Fitting a minibinder to an archaeal tRNA methyltransferase

How does a small helical protein recognize a surface that is part greasy, part charged and part bare backbone? That was the problem posed by this site on an archaeal tRNA (cytidine(56)-2'-O)-methyltransferase, where covering a polar group means replacing the water around it. All structures and binding outcomes described here were computed, not measured.

The target sequence: MIEVLRLTHRIRRDPRLSSHVALTARAFLADKIYYSGDRDSKFESSINNTVNRFGGPFEILYVEDALKFVKKRKENGFLIIHTTMYGLKLDGVINKIKASKNILIIIGSERVEPGFYELSDYNVSVTNQPHSEVAALAVFLHMLKNGEEFDHKFKDSKLTINPDKAGKVVVEKR

The starting binder: DEEYLDQVRRWRDMVRGGMSPYGLRAAMAALAKRLGNEELMRVDYSKASPEELLRVLAKMERQLEARQ

Modelled complex:
Amino acid sequence: MIEVLRLTHRIRRDPRLSSHVALTARAFLADKIYYSGDRDSKFESSINNTVNRFGGPFEILYVEDALKFVKKRKENGFLIIHTTMYGLKLDGVINKIKASKNILIIIGSERVEPGFYELSDYNVSVTNQPHSEVAALAVFLHMLKNGEEFDHKFKDSKLTINPDKAGKVVVEKR
Amino acid sequence: DEEYLDQVRRWRDMVRGGMSPYGLRAAMAALAKRLGNEELMRVDYSKASPEELLRVLAKMERQLEARQ
Repeated sequence: MIEVLRLTHRIRRDPRLSSHVALTARAFLADKIYYSGDRDSKFESSINNTVNRFGGPFEILYVEDALKFVKKRKENGFLIIHTTMYGLKLDGVINKIKASKNILIIIGSERVEPGFYELSDYNVSVTNQPHSEVAALAVFLHMLKNGEEFDHKFKDSKLTINPDKAGKVVVEKR
Repeated sequence: DEEYLDQVRRWRDMVRGGMSPYGLRAAMAALAKRLGNEELMRVDYSKASPEELLRVLAKMERQLEARQ
């Protein structure tokens, strides 16, 4: 089980960023995304519509108290990984992380409460350069999944995009 | 642990370069707790000067080197 927690979603400031994190989590074979901050039914509906159209399984769930949620996941045997530019180099610890079957990846925003650093089994950096949280998540999931995402077929898809040299080909299933 | 020793050395370079942002300070506080070092756990990382952070990093480095 690979789960993602998007911290501090803000309806008015970063609506597209949270959507990109969720779409990346699904496309790169995470099983679920949780988010905290502002409860956002439009965000949830958008992602659920993507799952309905392009298949799953994939779930999006709101979490009111993110610190309490992370504590409970840790107690339930999840390895807690926090992506931050101040962390250990991911390539130095990736094999230790892969040894766990259940992983929760925490994606912070601008400021992350110190409790998340303390609760995390690993705080990891993908690079030590400024870059998008979406990029960090994509690289991390790619390393966990060893490129399985390139050829994955989602269950119960209504639309299938077939690669083509001239563009996409969409096949609708009825 | 070798990964944590490398991390401390990289943080030292950041602080020497004039960088001591909130995230670095939070990460240092978390490492102090992981190391079980009560002296370093008493530090107020949010208010520590760059010079105090460098002294903390030197102590962390020595503790990690002793474990190798």

The binder had 68 residues, so every higher residue number belongs to the target. Its first helix lay along target Tyr86, Leu88 and Lys89, and its second against Tyr117 and Glu118. Each trial altered the parent sequence, the best design up to that point.

The first trial combined Pro21Asp and Ala29Arg. Pro21, in a binder loop, had rested against target Tyr86, while Ala29, in the second helix, had no steady partner. The modelled interface improved, and this became the parent sequence. Asp21 added a hydrogen bond to Tyr86, Arg29 formed a salt bridge with Glu118, and binder Met19 also met Tyr86. Either new polar pairing could have helped.

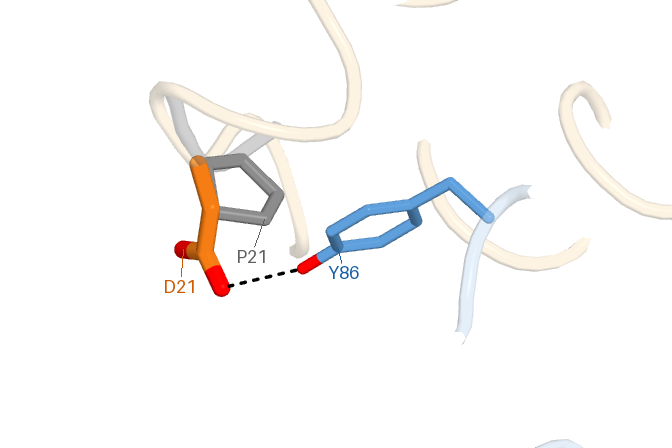
Pro21Asp beside Tyr86, with the old side chain gray, the new one orange and target residues blue. Here and below, any dashes link polar atoms that lie close in one sampled model; the discussion ignores those that don't recur across predictions.

Trial 2 made Ala30Asn and Arg34Ser in the second helix. Ala30 had nestled against Tyr117 and Glu118, and Arg34 had hydrogen-bonded to the Asp121 backbone. The modelled interface deteriorated sharply, leaving no reliable binding arrangement. Asparagine may have crowded a tight spot, and serine was probably too short to replace arginine.

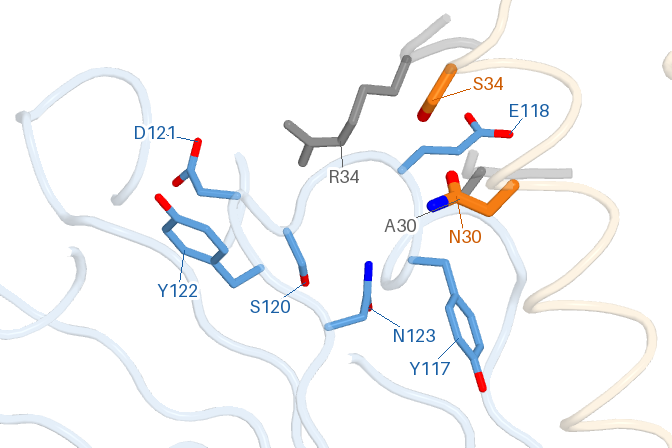
Ala30Asn and Arg34Ser near target Tyr117, Glu118 and Asp121.

In trial 3, Ala30Val, at that same spot, accompanied Leu24Pro, which replaced a leucine touching Tyr86. Again the modelled interface deteriorated severely, and the binder could not be placed with confidence. Proline and branched valine both suit helices poorly, so the second helix itself may have suffered.

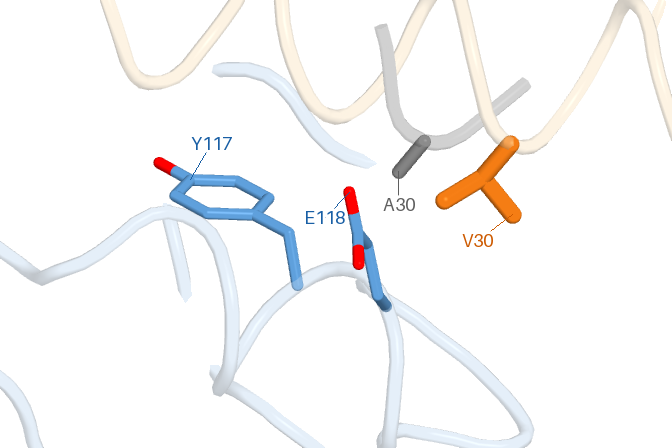
Ala30Val beside target Tyr117 and Glu118.

Trial 4 tested Arg29Met and Arg34Phe, replacing the arginines that engaged Glu118 and the Asp121 backbone. A large deterioration of the modelled interface followed. Met29 reached Pro114, but Phe34 found no lasting contact. Nonpolar side chains apparently could not substitute for the lost polar interactions.

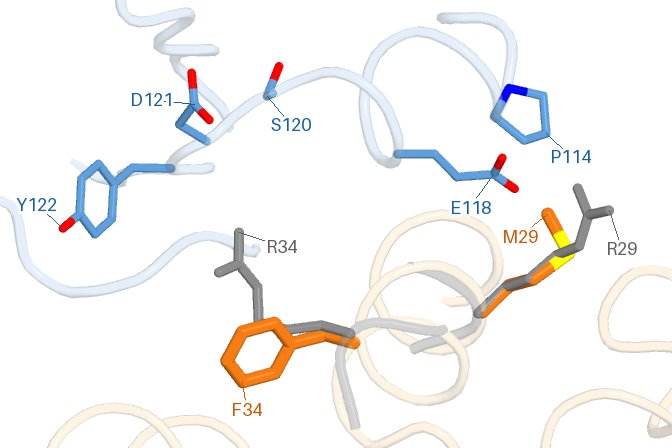
Arg29Met and Arg34Phe with target Pro114, Glu118 and Asp121.

Trial 5 brought Glu3Gly and Met14Phe to the first helix, where Glu3 had paired with Lys96 and Met14 had touched Tyr86. The modelled interface held about level, and the parent sequence stayed. Gly3 only grazed Leu88, while Phe14 met Tyr86 and Asn128. Either the salt bridge mattered little or gains elsewhere offset its loss.

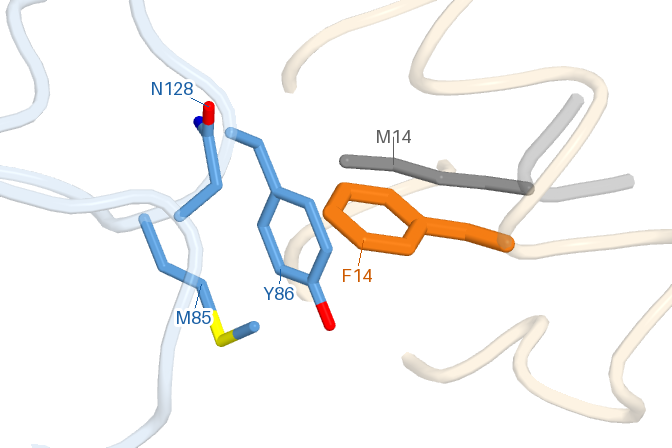
Met14Phe among target Met85, Tyr86 and Asn128.

Trial 6 paired Tyr4Leu with Asp21Trp. Tyr4, in the first helix, had leaned on Leu88, and Asp21 had hydrogen-bonded to Tyr86. This time the modelled interface deteriorated greatly, with no dependable placement. Tryptophan may have been too bulky for the loop, or leucine a poor stand-in for the ring.

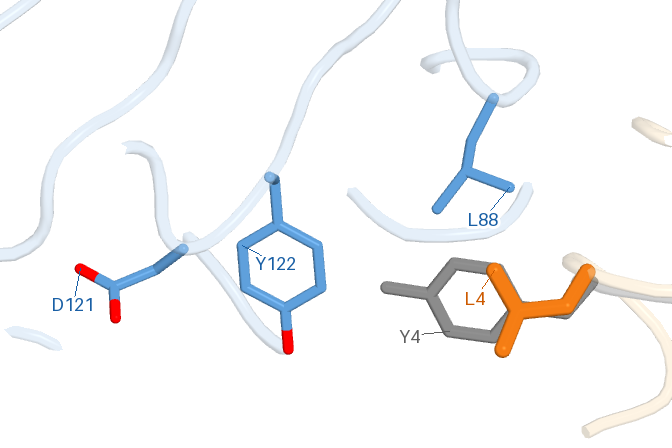
Tyr4Leu near target Leu88 and Tyr122.

Next, trial 7 introduced Arg29His and Ala30Trp, at the Glu118 salt bridge and the neighboring contact with Tyr117 and Glu118. The modelled interface deteriorated steeply. His29 scarcely reached Glu118, while Trp30 met Leu88, Tyr122 and the Ser120 backbone instead. Binder Ala26 lost Pro114, suggesting that the large ring displaced the helix.

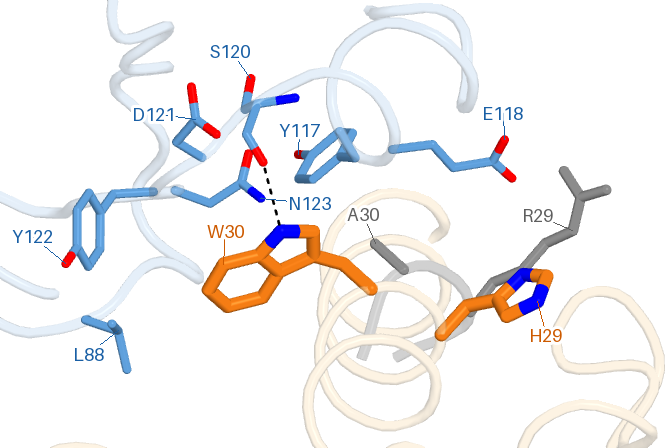
Ala30Trp and Arg29His with target Leu88, Tyr117, Glu118 and Tyr122.

Trial 8 made Gly23Ile and Ala27Glu in the second helix. Gly23 had just brushed Tyr86 and Tyr117, and Ala27 had sat against Tyr117. The result was a major deterioration of the modelled interface. Ile23 contacted both tyrosines, and Glu27 hydrogen-bonded to Thr84 and the backbone of Tyr86 and Gly87, but binder Tyr22 and Ala26 lost Pro114. The new contacts perhaps came at the price of a buried charge and a shifted helix.

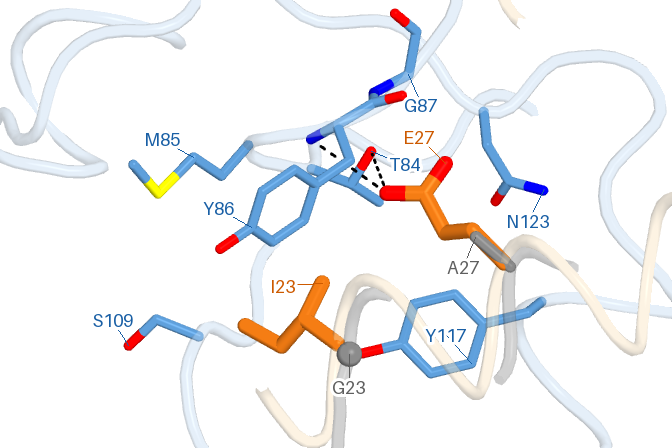
Ala27Glu and Gly23Ile with target Thr84, Tyr86, Gly87 and Tyr117.

In trial 9, Asp21Ser and Arg34Met replaced the hydrogen-bonding partners of Tyr86 and the Asp121 backbone. The modelled interface deteriorated, though less drastically. Ser21 kept its hydrogen bond but lost the close packing, and Met34 had no stable partner. Either loss could have been responsible.

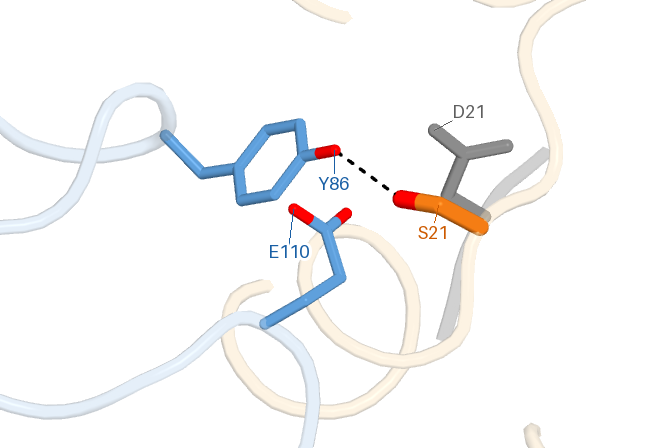
Asp21Ser near target Tyr86 and Glu110.

Trial 10 combined Trp11Leu and Gly23Asp. Trp11, in the first helix, had hydrogen-bonded to the Tyr86 backbone, and Gly23 had only skimmed the two tyrosines. The modelled interface improved, and both substitutions entered the parent sequence. Leu11 settled against Tyr86. Asp23 touched Tyr86 and Arg111 and hydrogen-bonded to Tyr117 and the Val112 backbone, which binder Tyr22 released. Aspartate may have satisfied polar groups that isoleucine could only cover, although Leu11 could also have contributed.

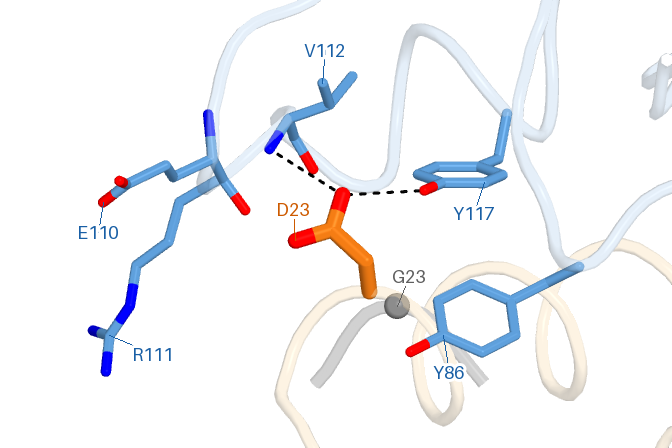
Gly23Asp among target Tyr86, Arg111, Val112 and Tyr117.

Trial 11 tried Tyr4Trp, Asp6Asn and Leu24Glu. Tyr4 had contacted Leu88, Asp6 had lightly touched Lys89, and Leu24 had lain against Tyr86. The modelled interface deteriorated so far that no convincing complex emerged. A carboxylate replacing leucine against an aromatic ring was one plausible cause.

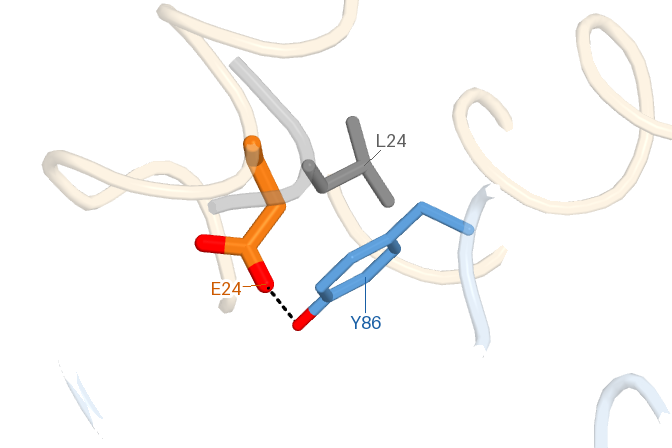
Leu24Glu beside target Tyr86.

Trial 12 involved Glu3Asp, Gln7Glu and Lys33Glu. Glu3 had paired with Lys96, Gln7 in the first helix had hydrogen-bonded to the Tyr86 backbone, and Lys33 in the second had paired with Glu118. Here the modelled interface deteriorated heavily, and the binder's position became uncertain. Glu33 probably repelled Glu118, and Glu7 lacked glutamine's hydrogen-bond donor.

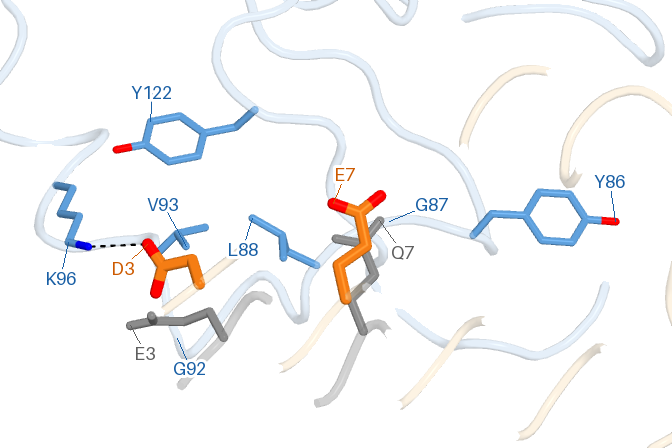
Glu3Asp and Gln7Glu with target Tyr86, Leu88, Val93 and Lys96.

For trial 13, the substitutions were Leu11Lys, Ala30Met and Arg34Ile. Leu11 had touched Tyr86, Ala30 had met Tyr117 and Glu118, and Arg34 had bonded to the Ser120 and Asp121 backbone. The modelled interface deteriorated greatly, yielding no trustworthy arrangement. Crowding at position 30 and lost hydrogen bonds at 34 fitted earlier trials, but the new charge at 11 was also suspect.

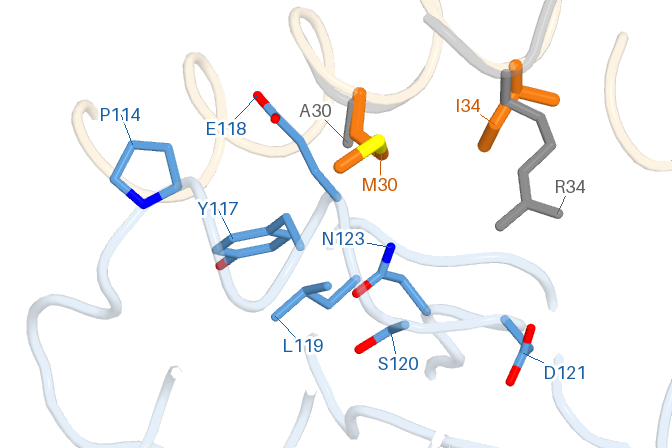
Arg34Ile and Ala30Met, laid onto the parent's pose, near target Tyr117, Glu118, Ser120 and Asp121.

Trial 14 made Glu3Asn, Gln7His and Ala27Phe. Glu3 had engaged Val93 and Lys96, Gln7 the Tyr86 backbone, and Ala27 both tyrosines. Deterioration of the modelled interface was pronounced. Asn3 hardly reached the target, His7 lost the hydrogen bond, and Phe27 met Tyr117 and Asn123. Binder Leu11 left Tyr86, perhaps because the larger rings pried the surfaces apart.

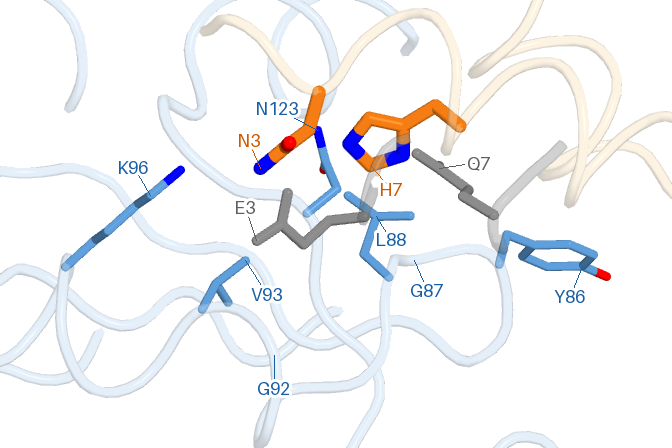
Gln7His and Glu3Asn with target Tyr86, Gly87, Leu88 and Lys96.

Trial 15 brought together Asp1Ser, Met19Arg and Lys59Ala. Loop residue Met19 had rested on Tyr86, while the terminal Asp1 and the fourth helix's Lys59 had no steady target contact in the parent sequence. The modelled interface improved, and all three were kept. Arg19 lay against Met85 and hydrogen-bonded to Tyr86, the likeliest source of the gain. Contacts could not explain any effect of the other two.

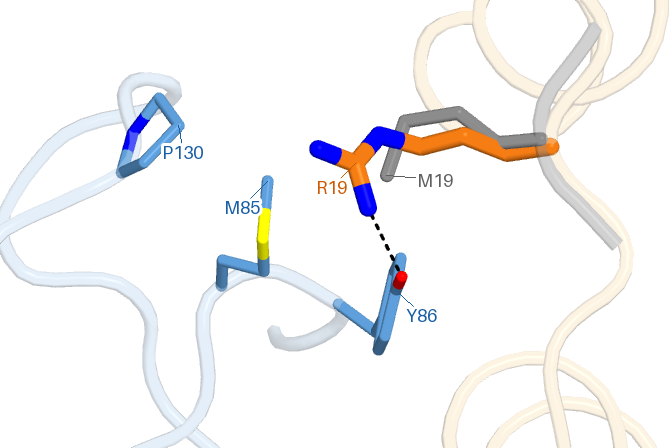
Met19Arg with target Met85, Tyr86 and Pro130.

That design was the best overall, with a confidently predicted interface far improved over the start. It carried Asp1Ser, Trp11Leu, Met19Arg, Pro21Asp, Gly23Asp, Ala29Arg and Lys59Ala.

Its sequence: SEEYLDQVRRLRDMVRGGRSDYDLRAAMRALAKRLGNEELMRVDYSKASPEELLRVLAAMERQLEARQ

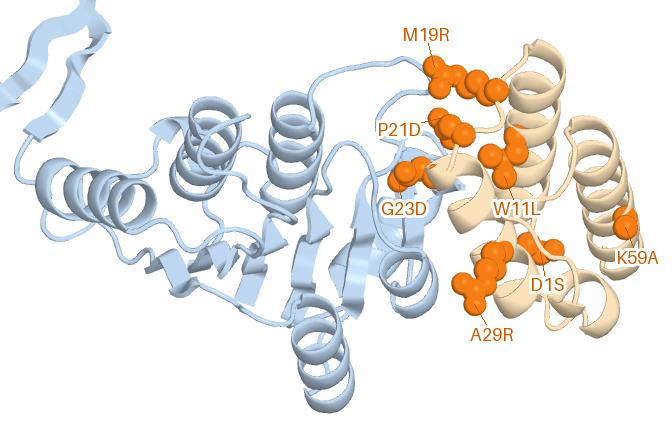
The final complex, with the target pale blue, the binder pale orange and the substituted side chains as orange spheres.

Because substitutions always came in groups, the lessons for single positions remained inferences. The predictions favored surrounding target Tyr86 with nonpolar side chains at binder positions 11, 14 and 24, and with hydrogen-bonding Gln7, Arg19 and Asp21. Against Tyr117 they favored aspartate at 23 and small alanines at 27 and 30. They also favored positive Arg29 and Lys33 beside Glu118, and Tyr4 against Leu88. Arg34 belonged with these, since every variant replacing it fared worse, although its backbone bond was not evident in the final model. The predictions argued against bulk at 27 or 30, proline or charge at 24, and trading polar partners around Glu118 for greasy or acidic ones.